# Tuning a nanobody against a DUF892 family protein

Target, a DUF892 family protein from Ornithinimicrobiaceae: MGNESPGQRAEDLPERELLQIYLQDHLSGATGLLQRLTMMRDHDDDLPVAAEIAQLEQEVREDRQTLVDVIRTLGLRPSPAKLLLARAGEMAGRLKLNGRVRRRSPLTPLLELEVVQAGISGKSGLWRSLAVHAGALGLDAEEFRALEERALRQLDDVVAAHRRLTRGAFG

Starting nanobody (VHH): QVQLVESGGGLVQVGGSLRLSCVVSGSSFFLGTAGWYRQAPGKRREMVADIDHKSITKYAGSVKGRFTISRDNAKKTSYLQMNNVKPEDTGVYYCRLEPSGDYWGQGTQVTVSS

Co-folded model of the target and the binder:
């Protein structure tokens, strides 16, 4: 009769340390995306797409808070050192922008929308990954699918705003 | 921002039933733990029941077997079904949402009459 202990059962749960890295990196990206949209809302309010930028800023703010809530619900915590460095980097970036006079060109808002487009595309991938793993995490996959659809609509909105804005950017 | 609105309180006879509702707005309700607390006159606020994001429930011993907490994430609502109520169930009932901040409703009065 064998005396072998059963091996550890494989868990269907995502690797928690990789999940923590993934979500924290996206939170850092979401923070930068939100900051850029806030600056565009505040400084580019005379553009034809100002209303679209303001609406997108509000929606991205809500989506960032949802990610914060996901991280807390899963019991994941940012490293205090990483949090302090991220906040110091954000403040240094704000001071650099505020402390330097940079000539804005007609291209600046267009290029900023392209960066925003990349950020929202990354967010859609975040929600898709969470939808795929939601069951194993004890979360509702349909809520994350709805967040992915929202991100895809936001992407369409950015593209439409970019199309409108590019007509004036070179002339 | 986040608002919690209780409803369903009122007067109920001993042994009767009452259903409380808490509608949540402006939050990621599906990620939170919804709870019900109560406070009788002259007493401390006490936990009655909670239900986490996995629908795992906890109950105070004084209500176990008589009260049932549930949630409907599509409606962003938690419910407290109060059956076989007793005079000691009289008090102001508050809903709570954690951990997305420590949010509380304004309270709804439940009065159990003999």
């Amino acid at each position: 009769m064998g005396n072998e202990s059963p091996g550890q059962r494989a868990e269907d749960l995502p690797e928690r340390e990789l999940l923590q890295i993934y979500l924290q990196d996206h939170l850092s990206g979401a923070t930068g995306l939100l900051q850029r949209l806030t600056m565009m809302r505040d400084h580019d309010d005379d553009l034809p797409v100002a209303a679209e930028i303001a609406q997108l800023e509000q929606e991205v703010r809500e989506d960032r808070q949802t990610l914060v809530d996901v991280i807390r619900t899963l019991g994941l915590r940012p490293s205090p050192a990483k949090l302090l460095l991220a906040r110091a980097g954000e403040m240094a970036g704000r001071l650099k922008l505020n402390g330097r006079v940079r000539r804005r060109s007609p291209l600046t808002p267009l290029l900023e929308l392209e960066v925003v487009q990349a950020g929202i595309s990354g967010k859609s991938g975040l929600w898709r990954s969470l939808a795929v793993h939601a069951g194993a995490l004890g979360l509702d996959a349909e809520e994350f699918r709805a967040l992915e659809e929202r991100a895809l609509r936001q992407l369409d909105d950015v593209v439409a705003a970019h199309r409108r804005l590019t007509r004036g950017a070179f002339g | 921002q986040v608002q919690l609105v209780e409803s369903g309180g009122g007067l109920v006879q001993v042994g009767g039933s009452l259903r409380l509702s808490c509608v949540v707005s402006g939050s990621s309700f599906f990620l939170g733990t919804a709870g019900w607390y109560r406070q009788a006159p002259g007493k401390r606020r006490e936990m009655v029941a909670d239900i986490d994001h996995k629908s795992i429930t906890k109950y105070a011993g004084s209500v176990k077997g008589r009260f049932t907490i549930s949630r409907d994430n599509a409606k962003k609502t938690s419910y407290l079904q109060m059956n076989n109520v007793k005079p000691e169930d009289t008090g102001v009932y508050y809903c709570r949402l954690e951990p997305s901040g420590d949010y509380w409703g304004q309270g709804t009065q439940v009065t159990v009459s003999s």

The target site comprises the helical residues Q65, T66, V68, D69, V70, R72, T73, E143, F144 and L147, and the loop residues G138, L139 and D140. Numbering is sequential along each chain and follows no antibody scheme.

All structures and outcomes here are computed predictions, unconfirmed by experiment. Each trial mutates the current lead, the best design so far, and is compared with it.

## Trial 1

Binder K54, in CDR2, has no assignable contacts because the starting design cannot be placed reliably on the target. How does K to L at position 54 change affinity?

Prediction: It probably lowers it, so K54 stays. Placement remains uncertain, and no contacts explain the result, though losing a positive charge may be unhelpful at a largely acidic site.

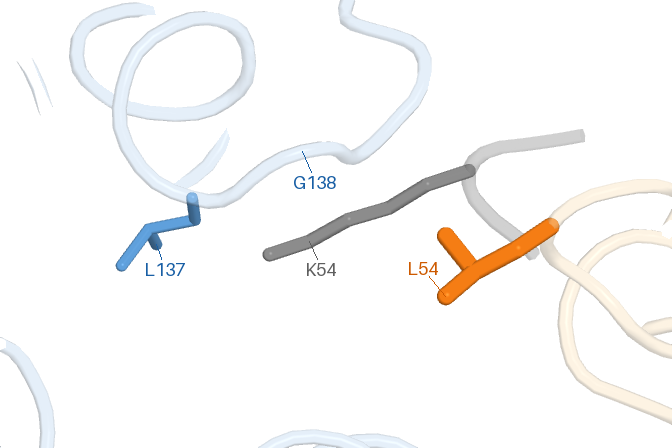
K to L at position 54, with the old side chain gray, the new one orange, and target L137 and G138 blue. Only one of the repeated predictions is pictured each time, with dashes for its possible hydrogen bonds; some don't hold up in repeat predictions, and the text doesn't count them.

## Trial 2

Binder K54 still has no defined partners. True or false: relative to the current lead, K to P at position 54 would favor binding.

Prediction: False; it is expected to disfavor binding, and K54 remains. Again no dependable complex emerges. Proline removes the charge and restricts the backbone, and either could matter.

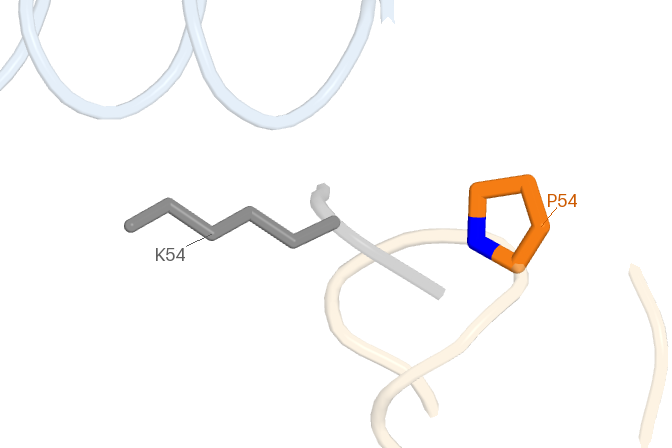
K to P at position 54, with the old binder laid onto the new pose and no target residue near enough to draw.

## Trial 3

The current lead is still the starting design, with the contacts of its K54 unresolved. Say whether K to R at position 54 raises binding.

Prediction: It does in the model, and R54 is carried forward. The nanobody now has a defined position, with R54 grazing target L137 and G138. Arginine keeps the positive charge, and its broad, flat tip may rest better against this loop, although such light contact explains little.

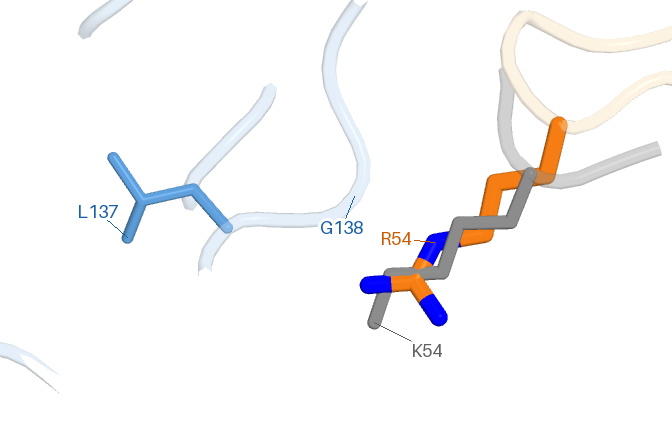
K to R at position 54, with target L137 and G138.

## Trial 4

Binder F30, in CDR1, lies against target E143 and F144. Would ordering F to R at position 30 give a better binder than the current lead?

Prediction: No, a far worse binder is expected, so F30 stays. The variant cannot be placed with confidence. Arginine might seem a match for target E143, but the result suggests that aromatic packing matters more here than opposite charge.

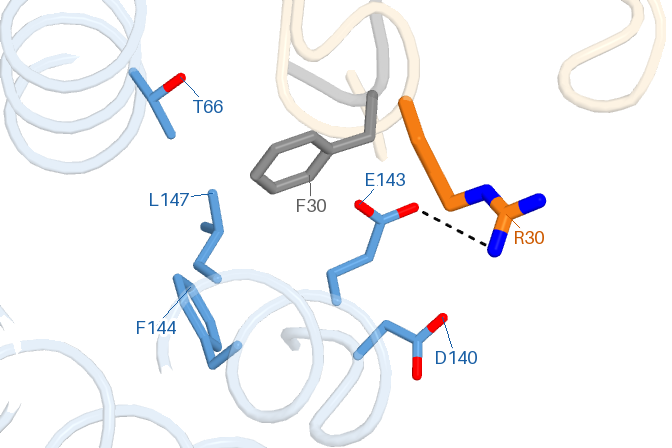
F to R at position 30, with target D140, E143 and F144.

## Trial 5

Binder L31, in CDR1, touches target D69 and V70 and makes a backbone hydrogen bond to target T73. Binder H53, in CDR2, rests on target T73 and L139. Up, down, or flat: binding after L to F at position 31 and H to S at position 53?

Prediction: Down, by a large computed margin, and neither mutation is kept. The binding arrangement becomes uncertain. Phenylalanine may crowd the helix and serine may leave a gap, but this trial cannot separate their effects.

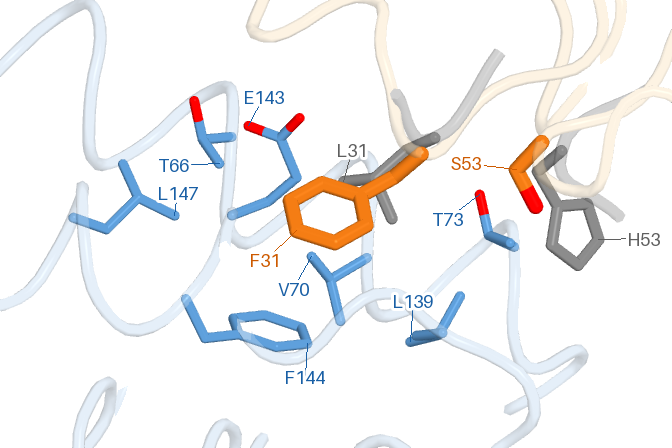
L to F at position 31 and H to S at position 53, with target V70, T73 and L139.

## Trial 6

In CDR1, binder S28 contacts and hydrogen-bonds to target T66 and D69, while binder F30 meets target E143 and F144. How do S to N at position 28 and F to W at position 30 together change affinity?

Prediction: They probably raise it, and both enter the current lead. N28 preserves the hydrogen bonds, and W30 extends the packing to target D140. The larger ring plausibly covers more surface, but neither mutation can be credited alone.

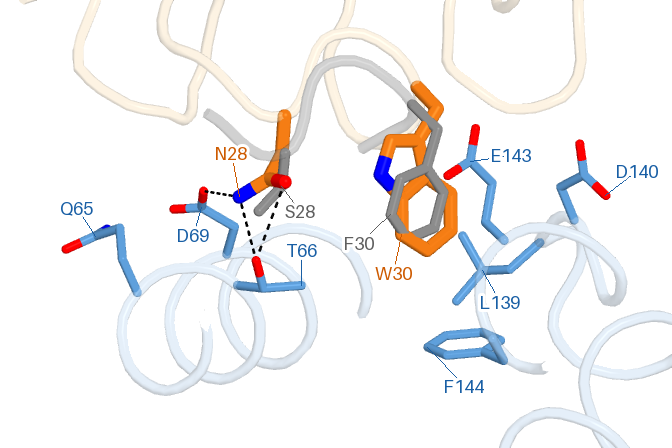
S to N at position 28 and F to W at position 30, with target T66, D69, D140, E143 and F144.

## Trial 7

Binder L31 sits against target D69 and V70, its backbone bonded to target T73. True or false: L to R at position 31 would favor binding.

Prediction: False; modelled binding is strongly disfavored, and L31 stays. No reliable pose is found. Despite the nearby acid, a long, charged side chain probably suits the nonpolar surface of target V70 poorly.

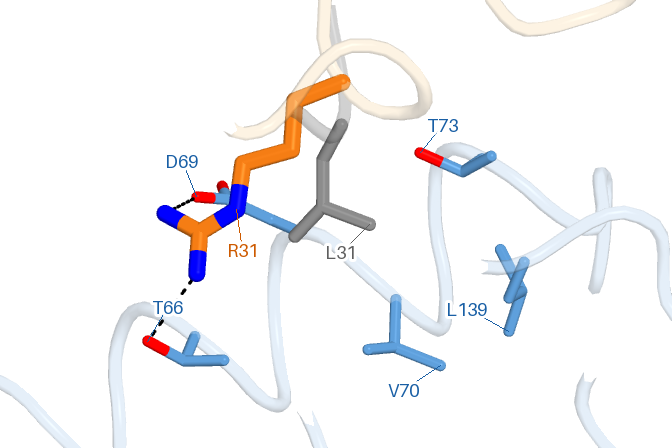
L to R at position 31, with target D69, V70 and T73.

## Trial 8

Binder N28 hydrogen-bonds to target T66 and D69. Say whether N to L at position 28 raises binding.

Prediction: It doesn't; predicted binding falls sharply, so N28 is retained. The nanobody loses its well-defined placement. Leucine is close to asparagine in size, but its side chain cannot form hydrogen bonds, which suggests that polarity matters here.

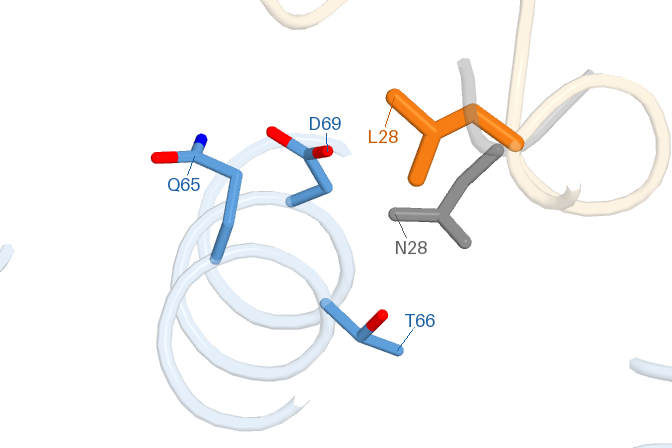
N to L at position 28, with target Q65, T66 and D69.

## Trial 9

Binder W30 covers target D140, E143 and F144, and its neighbor L31 meets target D69, V70 and T73. Would ordering W to T at position 30 with L to Y at position 31 give a better binder?

Prediction: No, a much worse binder is predicted, and the pair is dropped. The new contacts cannot be trusted. Threonine may be too small and tyrosine too bulky, though their shares of the loss are unknown.

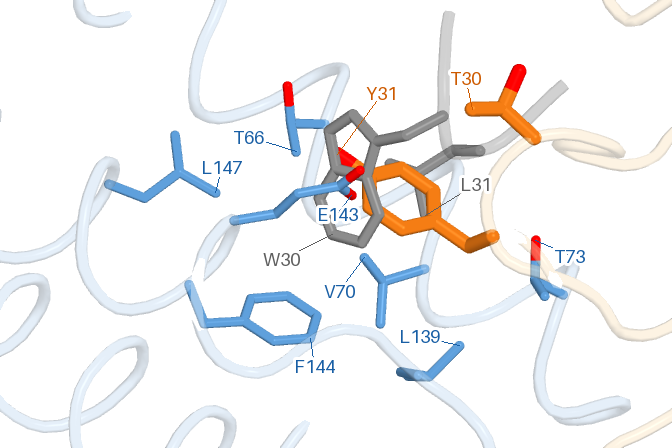
W to T at position 30 and L to Y at position 31, with target V70, T73, E143 and F144.

## Trial 10

Binder S100, in CDR3, only brushes target D69. Up, down, or flat: binding after S to N at position 100?

Prediction: Flat; computed binding is about the same, and S100 stays. N100 lies against target D69 and R72 and hydrogen-bonds to target T73 and the D69 backbone. These added contacts bring no clear benefit, perhaps because they merely replace bonds to water.

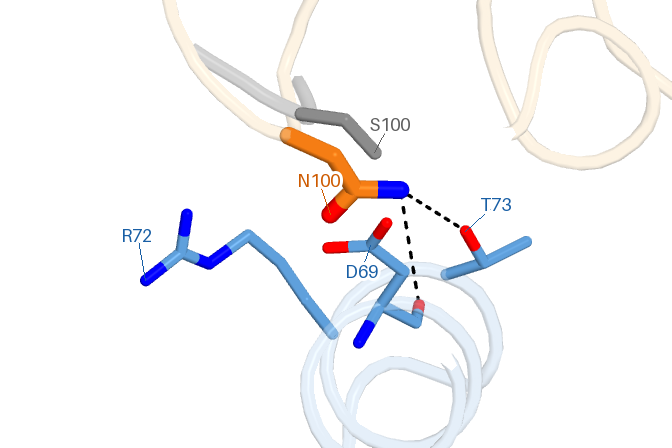
S to N at position 100, with target D69, R72 and T73.

## Trial 11

Binder W30 rests on target D140, E143 and F144, and binder L31 on target D69 and V70. How do W to R at position 30 and L to F at position 31 change affinity?

Prediction: They probably lower it greatly, so the current lead stands. The complex is no longer well defined. Arginine at position 30 fares badly alone in trial 4 and could account for this loss, leaving the effect of F31 unsettled.

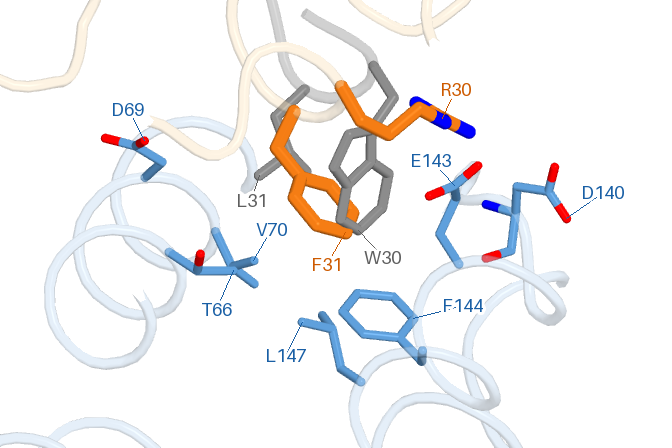
W to R at position 30 and L to F at position 31, with target D69, V70, E143 and F144.

## Trial 12

Binder L31 offers its side chain to target D69 and V70 and its backbone to target T73. True or false: L to I at position 31 would favor binding.

Prediction: False; weaker binding is expected, and L31 remains. I31 keeps those interactions and adds packing against target T73, while binder W30 gains contact with target L139. The contacts do not explain the decline. Branching closer to the backbone may make isoleucine a less comfortable fit.

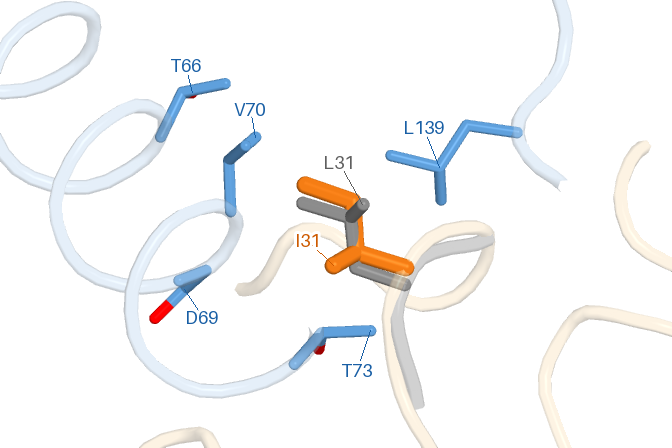
L to I at position 31, with target D69, V70, T73 and L139.

## Trial 13

Binder N28 nestles against target T66 and D69, hydrogen-bonding to both. Say whether N to R at position 28 raises binding.

Prediction: It doesn't; modelled binding drops steeply, and N28 stays. R28 touches target Q65, T66 and D69 and forms a salt bridge with D69, but the hydrogen bond to T66 is gone. A compact polar group seems to suit this spot better than a long, charged one.

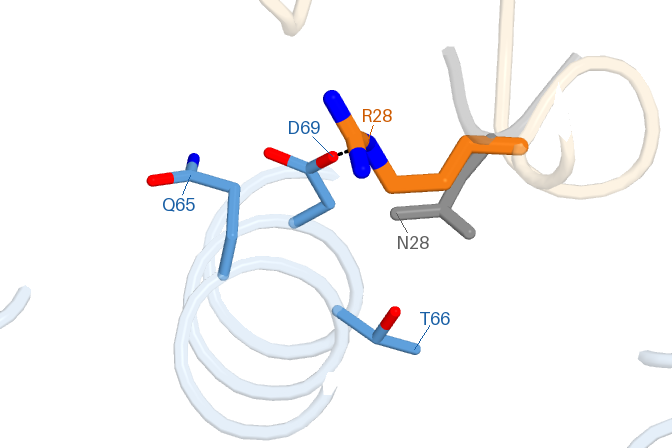
N to R at position 28, with target Q65, T66 and D69.

## Trial 14

Binder W30 spans target D140, E143 and F144. Would ordering W to I at position 30 give a better binder than the current lead?

Prediction: No, the computed result is a far worse binder, so W30 is kept. The variant finds no convincing placement. Hydrophobicity alone is apparently insufficient, and a broad aromatic face is the likelier requirement.

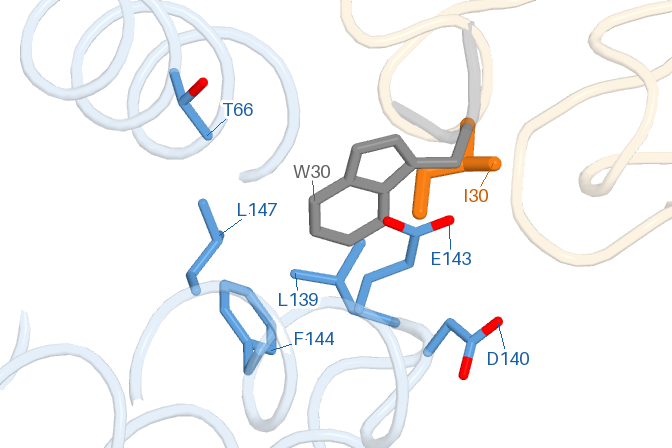
W to I at position 30, with the variant laid onto the earlier design's pose beside target D140, E143 and F144.

## Trial 15

Binder H53 touches both T73 on a target helix and L139 on the target loop. Up, down, or flat: binding after H to Q at position 53?

Prediction: Down in the model, so H53 stays. Q53 keeps contact with target T73 but loses L139. A flexible amide may bridge helix and loop less well than the flat histidine ring.

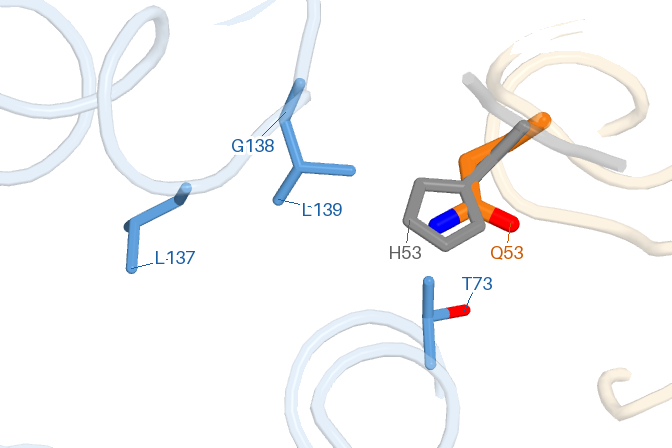
H to Q at position 53, with target T73, G138 and L139.

## Trial 16

Binder P99, in CDR3, makes no consistent contact with the target. How does P to V at position 99 change affinity?

Prediction: It probably raises it greatly, and V99 joins the current lead. V99 presses against target D69, and binder E98 gains a salt bridge with target R72. Removing proline's backbone constraint may let CDR3 settle against the helix, so part of the benefit could come through the unchanged neighbor.

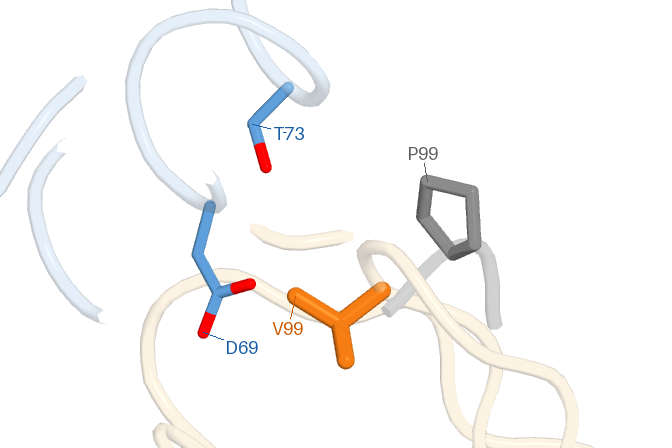
P to V at position 99, with target D69 and T73.

## The resulting design

The best design overall comes from trial 16: QVQLVESGGGLVQVGGSLRLSCVVSGSNFWLGTAGWYRQAPGKRREMVADIDHRSITKYAGSVKGRFTISRDNAKKTSYLQMNNVKPEDTGVYYCRLEVSGDYWGQGTQVTVSS

It carries S to N at position 28, F to W at position 30, K to R at position 54 and P to V at position 99. Its interface is modelled with confidence, and it is predicted to bind far better than the starting nanobody.

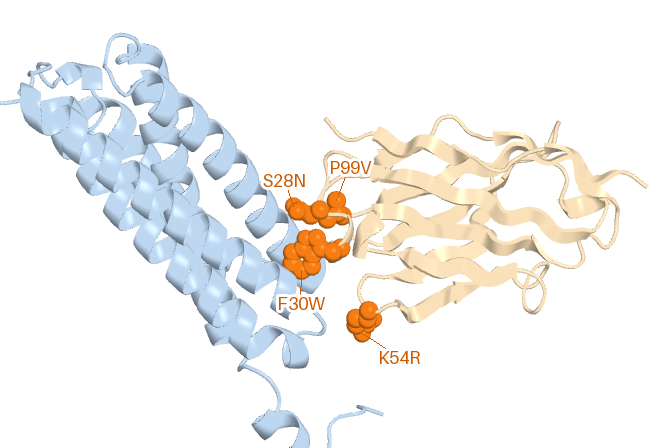
The whole final complex, with the target pale blue, the binder pale orange and side chains that differ from the start as orange spheres.

## What this target wants from a binder

In CDR1, the predictions favor a small hydrogen-bonding side chain at position 28 for target T66 and D69, and a large aromatic at position 30 for target D140, E143 and F144. At position 31, against target D69 and V70, they prefer leucine even to isoleucine.

In CDR2, they favor histidine at position 53, spanning target T73 and L139, and arginine at position 54, beside target G138. In CDR3, they favor valine over proline at position 99, with binder E98 paired to target R72. Binder S100 hydrogen-bonds to target D69 in the final design, although asparagine does about as well there in an earlier lead.

The predictions argue against arginine at binder positions 28, 30 and 31, however inviting the nearby acids look. They also discourage leucine at position 28, giving up the ring at position 30 or 53, and leucine or proline at position 54. Across this site, matching local shape and polarity appears to matter more than simply adding contacts.